Client: The target is a DUF4286 family protein: MAVVYEVVVTCEPAVADRLAEYMTERHLPQILATGCFAFIEFEQSTLHSYRTRYLADSQLDLDRYFAEHTATLRDDFAKHFPSGITSVERVNWNVLRTYRREVESASST

The starting nanobody is: QVQLVETGGGLVQPGGSLRLSCTASGFTFSNYFMRWVRQAPGKGLEWLSGINLSGSYATYADSVKGRFTISRDNAKNTLYLQMNSLQPDDTAVYFCAAWLGILPKPGTRVKDKDYWGQGTQVTVSS

Backbone model:
């Protein structure tokens, strides 16, 4: 059963642009490279609140991410943002079903 | 009441050594990633080192790698920083900090608070 790991980060205004750049250019590519997640979506709600949704194909992949990679990746985050992060919220979701609109297949180009 | 208290700072000669301690209370210490951060006079915060939950794996900033060693004793709720070959550029206030390191239960929302100590002064001078 697929799972979504959701992280919402709120920050001070002074670090918001640098946080978004760090996430898109360094942190999330590094997390994707672990092979634990099928995709990652990075979203903004307000100027100072960012959501990342990590889709793992199974709970085992998410557990492997925490066991093998989280410590190193959080140390990298702390190195780049020793201050300016006001809150972090985390939720795990089970994916019950996915619905997609029908689209042209890649082979029909 | 969550509390992190740093001790062991002081005045030391260049080339000397110090051992910092950070004693934690008010939370389950073994569930938290721990790190050391410093602030030199007139400068921003600089991350130095981090350590995983068990203490089996640690990372270091290039500026301190090979000279500083982070460790933890989960039975004593204490984080350590052994600092060797100290130089004047290491003069700073040193802080310990904590982030929750365990997975939230499915269907729960965990709000992490970043916990910080008050800091301890290290001065490296002749």

Consultant: All structures and outcomes here are a model's predictions, plausible but never measured.

Client: Numbering each chain sequentially, the first mutant has p.Gly50Lys in the binder's CDR2 and p.Trp99Leu in CDR3. How does it fare?

Consultant: It comes out far behind the start in the prediction. Gly50 only grazes target Asp75, while Trp99 rests against target Arg74 and Phe77. The mutant cannot be placed reliably, so crowding by lysine and lost aromatic packing are only guesses. The start remains the incumbent.

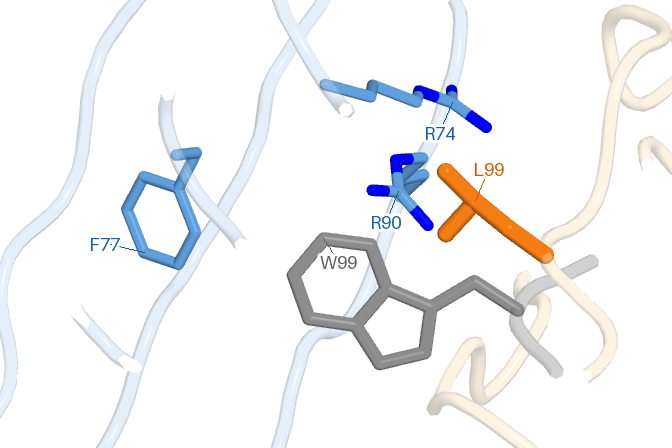
The p.Trp99Leu swap by target Arg74 and Phe77, with the old side chain gray, the new orange and target residues blue. Dashes in these pictures mark polar contacts in a single prediction; the text goes by what most predictions agree on, which may be fewer bonds.

Client: What about p.Gly50Lys with p.Asp112Arg in CDR3?

Consultant: That pair is predicted to be very harmful. Asp112 has a backbone hydrogen bond to target Val88 and a salt bridge to target Arg90. No dependable pose emerges, but arginine could turn that attraction into repulsion, and Lys50 is again a suspect.

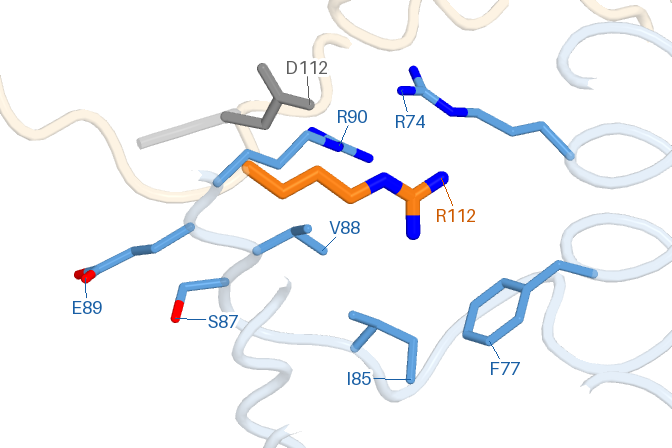
The p.Asp112Arg swap, overlaid on the earlier pose, near target Val88 and Arg90.

Client: And p.Trp99Tyr with p.Leu103Pro, both in CDR3?

Consultant: This mutant falls behind in the prediction. Leu103 lies against the target's hydrophobic Leu62 and Phe66. Both swaps shrink a packing side chain, which may explain the loss, though the new pose is uncertain.

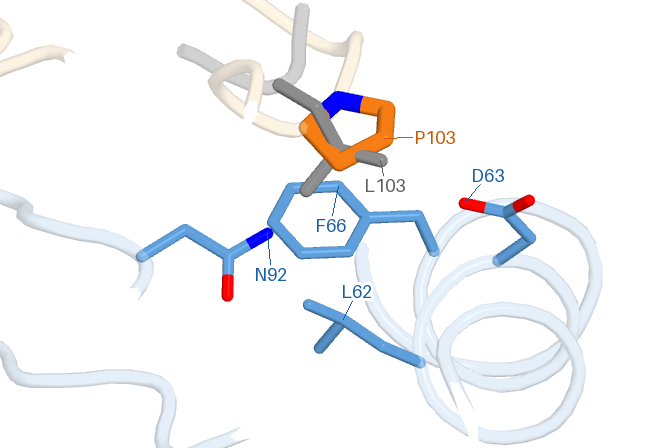
The p.Leu103Pro swap beside target Leu62 and Phe66.

Client: How about p.Pro106Ile and p.Val110Ile in the same loop?

Consultant: They come out ahead in the prediction, and both enter the incumbent. Pro106 merely brushes target Asn92, whereas isoleucine packs against Asn92 and Asn94. Binder position 110 keeps its backbone hydrogen bond with target Arg90. Added packing on the target strand may outweigh two lost contacts, binder Arg35 with target Ala78 and binder Trp116 with target Pro82, but neither swap can be credited alone.

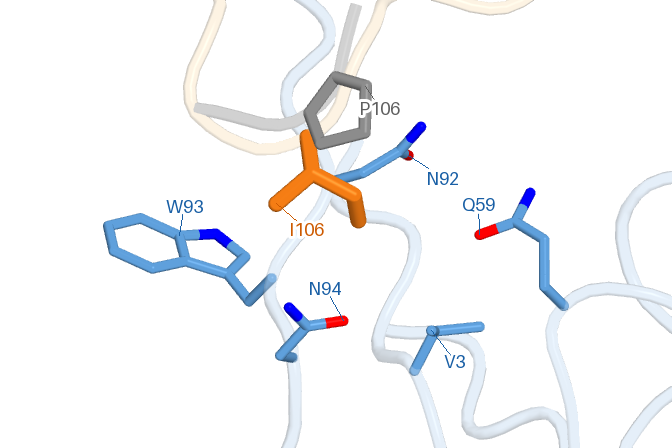
The p.Pro106Ile swap near target Asn92 and Asn94.

Client: What do p.Trp99Tyr and p.Thr108Lys do in CDR3?

Consultant: The prediction puts them far behind the new incumbent. Trp99 covers target Arg74, Phe77 and Ala78; tyrosine keeps only Arg74 and adds a hydrogen bond to target Asp75. Binder position 108 hardly meets the target either way, so the smaller ring is the likelier cause.

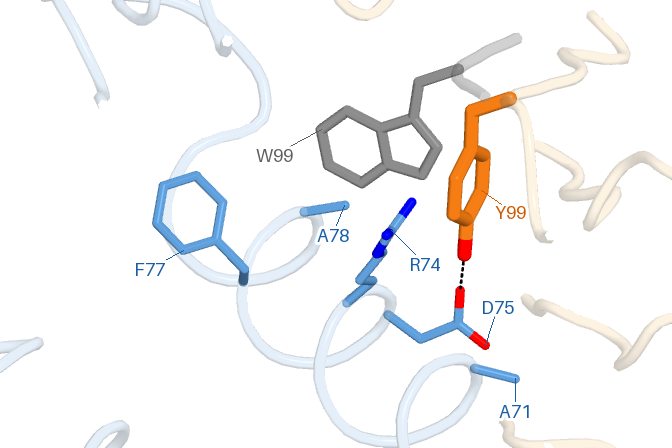
The p.Trp99Tyr swap with target Arg74, Asp75, Phe77 and Ala78.

Client: And p.Pro104Leu with p.Gly107Ala, midway along CDR3?

Consultant: Together they are predicted to be severely harmful. Pro104 leans on target Arg90, and both original residues hydrogen-bond through their backbones to target Asn92. The mutant has no trustworthy pose. Rigid proline and flexible glycine may shape the turn those bonds require.

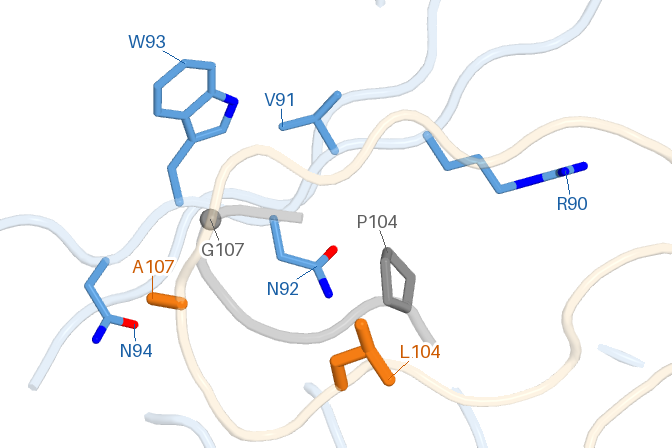
The p.Pro104Leu and p.Gly107Ala swaps near target Arg90 and Asn92.

Client: What happens with p.Leu103Phe and p.Lys111Ile, also in CDR3?

Consultant: They come out far behind in the prediction. Phenylalanine keeps target Phe66 but trades Leu62 for Thr70. Isoleucine still touches target Glu89, without lysine's complementary charge. Elsewhere, binder Pro104 gains packing on target Val91, and binder Asp112 loses its packing on target Val88. Either the ring's bulk or the missing charge could be responsible.

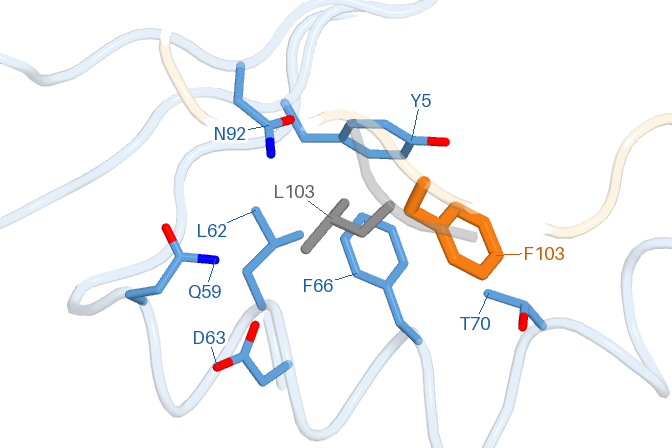
The p.Leu103Phe swap among target Leu62, Phe66 and Thr70.

Client: How about p.Thr59Asn in CDR2 with p.Leu103Lys?

Consultant: The pair is predicted to be helpful, and both swaps join the incumbent. Lys103 gives up target Leu62 but still lies along Phe66 and forms a salt bridge with Asp63. A long hydrocarbon stem with a positive tip plausibly suits this greasy patch with an acidic edge. Asn59 retains the hydrogen bond to target Asp75 and adds packing there, so it may share the credit.

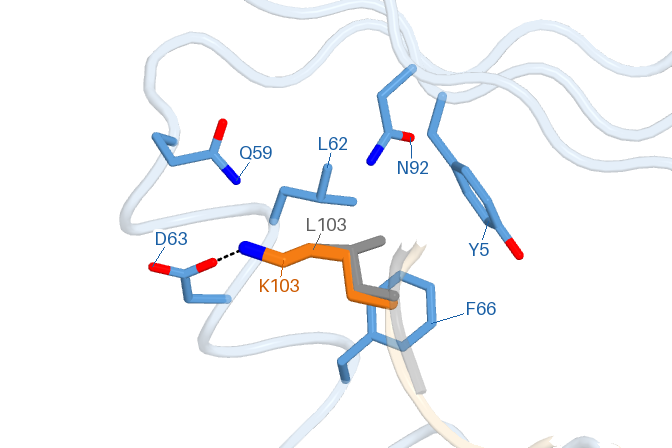
The p.Leu103Lys swap by target Leu62, Asp63 and Phe66.

Client: And the reversal p.Asn59Thr, together with p.Lys103Pro?

Consultant: That comes out behind in the prediction. Proline touches target Phe66 but cannot bridge to Asp63, and threonine keeps only the hydrogen bond to target Asp75. This suggests that the recently gained contacts matter, without separating them.

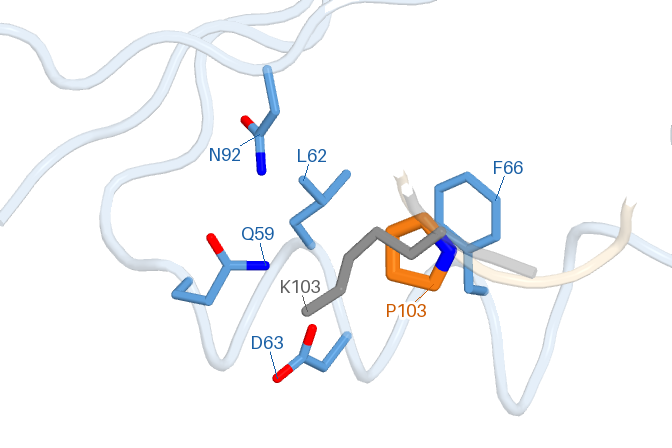
The p.Lys103Pro swap near target Asp63 and Phe66.

Client: What of p.Trp99Leu with p.Asp112Glu?

Consultant: This mutant is predicted to land far behind. Leucine reaches target Arg74 but loses Phe77 and Ala78, although binder Arg35 picks up the latter. Glutamate preserves the backbone bond to target Val88 and the salt bridge to Arg90, so I suspect the loss of tryptophan's broad ring.

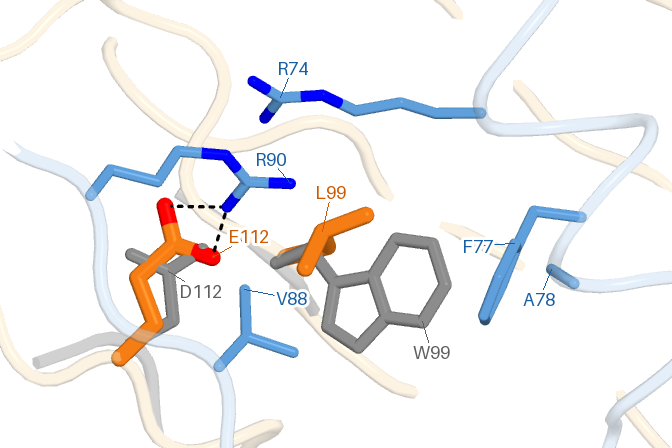
The p.Asp112Glu and p.Trp99Leu swaps with target Arg74, Phe77, Val88 and Arg90.

Client: And the CDR3 neighbours p.Leu100Val and p.Gly101Asn?

Consultant: They are predicted to be harmful. Valine keeps the backbone bond to target Arg74, and asparagine adds a hydrogen bond to target Thr70 where glycine makes little contact. Binder Arg109 also gains a salt bridge to target Glu6. These contacts do not explain the loss.

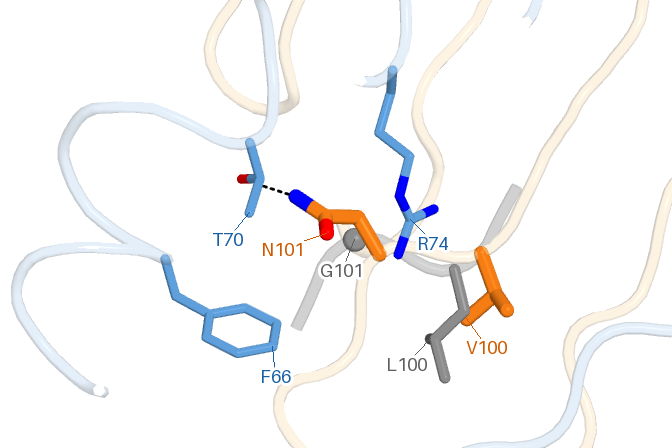
The p.Gly101Asn and p.Leu100Val swaps by target Phe66, Thr70 and Arg74.

Client: What about p.Ile102Leu alone, in CDR3?

Consultant: It is predicted to be harmless, about level with the incumbent, which keeps Ile102. Isoleucine only skims target Phe66 and leucine makes no lasting contact, so little seems at stake.

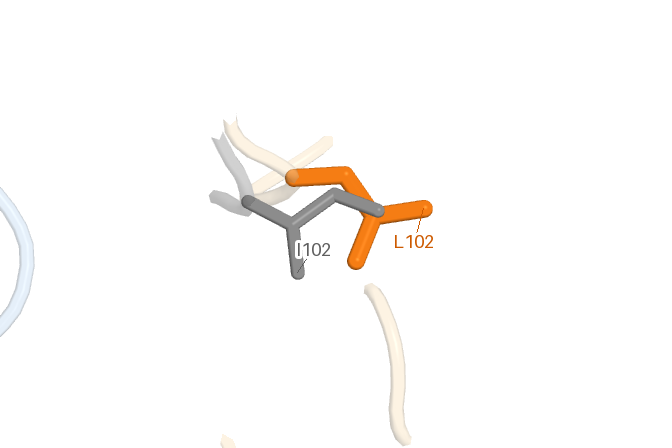
The p.Ile102Leu swap, with no target residue near enough to draw.

Client: How do p.Phe33Tyr in CDR1 and p.Gly50Tyr fare?

Consultant: They trail far behind in the prediction. Phe33 sits against Thr70, Ala71 and Arg74 on a target helix, and the mutant's placement is unresolved. Every mutant enlarging Gly50 has this problem, hinting at limited room, though each also carries another swap.

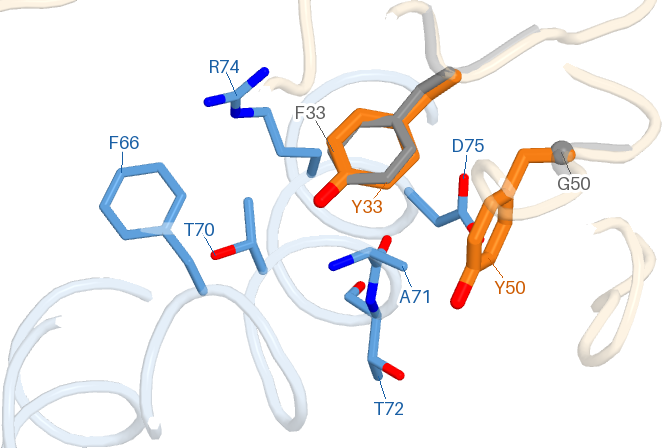
The p.Phe33Tyr and p.Gly50Tyr swaps, overlaid on the earlier pose, near target Thr70, Ala71, Arg74 and Asp75.

Client: And p.Pro104Thr with p.Arg109Tyr in CDR3?

Consultant: The predicted effect is strongly harmful. Pro104 nestles against target Tyr5, Arg90 and Asn92, while Arg109 forms a salt bridge with target Glu89 and rests on Val91. Without a reliable new pose, I can only infer that the loop loses rigidity, a useful charge or both.

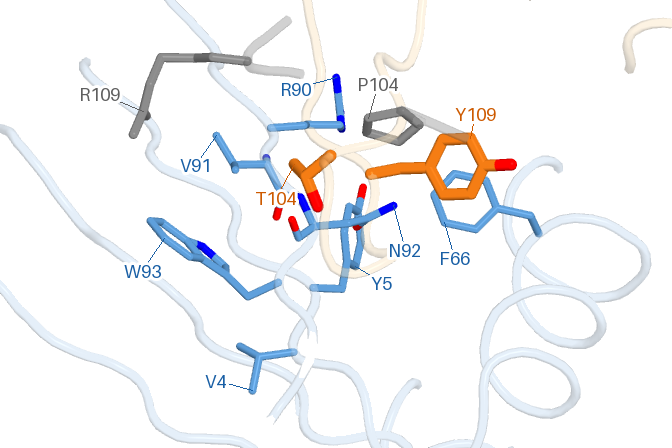
The p.Pro104Thr and p.Arg109Tyr swaps, overlaid on the earlier pose, by target Tyr5, Arg90, Val91 and Asn92.

Client: What about p.Lys111His with p.Asp112Ile?

Consultant: The prediction places them behind. Histidine replaces the salt bridge to target Glu89 with a hydrogen bond and also touches target Ser87. Isoleucine keeps the backbone bond to target Val88 but only packs against Arg90. Losing two charge pairs, plus binder Trp99's contact with target Ala78, may outweigh the new bonds that other CDR3 residues make to target Arg90 and Glu6.

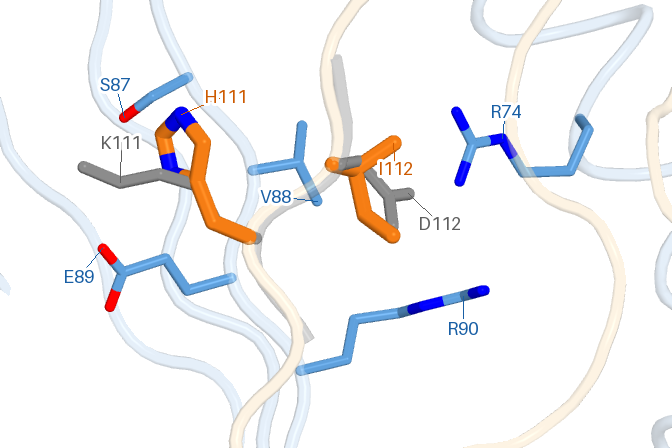
The p.Asp112Ile and p.Lys111His swaps along target Val88, Glu89 and Arg90.

Client: And p.Lys105Pro alone, in CDR3?

Consultant: It comes out ahead in the prediction and is kept. Both residues scarcely reach target Asn92, so direct contact does not explain the gain. Proline may steady the loop: binder Lys103 gains a hydrogen bond to target Gln59, while binder Tyr57 and Asp112 gain packing on target Thr72 and Arg90, respectively.

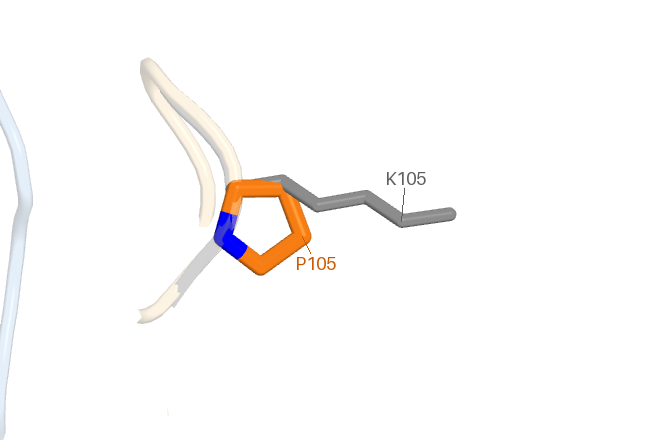
The p.Lys105Pro swap, with no target residue close enough to show.

Client: Which design is best overall?

Consultant: The one carrying p.Thr59Asn, p.Leu103Lys, p.Lys105Pro, p.Pro106Ile and p.Val110Ile. It comes out far ahead of the start in the prediction, with a confidently modelled interface: QVQLVETGGGLVQPGGSLRLSCTASGFTFSNYFMRWVRQAPGKGLEWLSGINLSGSYANYADSVKGRFTISRDNAKNTLYLQMNSLQPDDTAVYFCAAWLGIKPPIGTRIKDKDYWGQGTQVTVSS

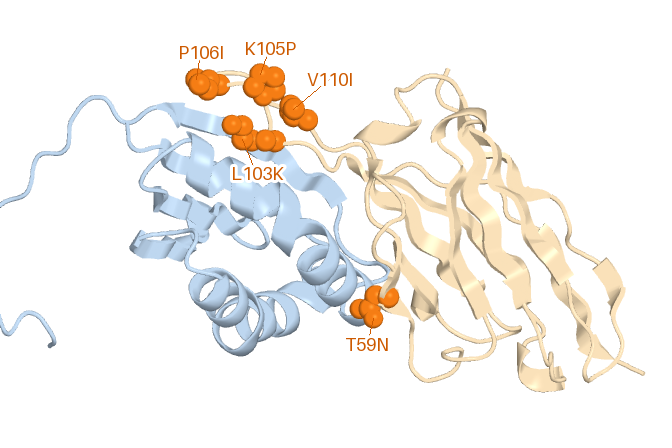
The final complex, with the target pale blue, the binder pale orange and side chains differing from the start as orange spheres.

Client: So what does this target want from a binder?

Consultant: Against the target's helices, the predictions favor aromatic packing from binder Phe33, Trp47 and especially Trp99, with Asn59 beside target Asp75 and the long, positive Lys103 spanning target Phe66 and Asp63.

Along the target strand from Val88 to Asn92, they favor backbone hydrogen bonds from binder Pro104, Gly107, Ile110 and Asp112. Charges should match, with binder Arg109 and Lys111 by target Glu89, and an acid at binder position 112 facing target Arg90. Binder Ile106 adds hydrophobic packing, and Pro105, the only swap predicted to help in isolation, probably supplies rigidity.

They argue against bulk at binder position 50, smaller residues at 99, proline or phenylalanine at 103, replacing Pro104 or Gly107, and removing those matched charges. All these warnings rest on paired swaps, so the blame on any one position is an inference.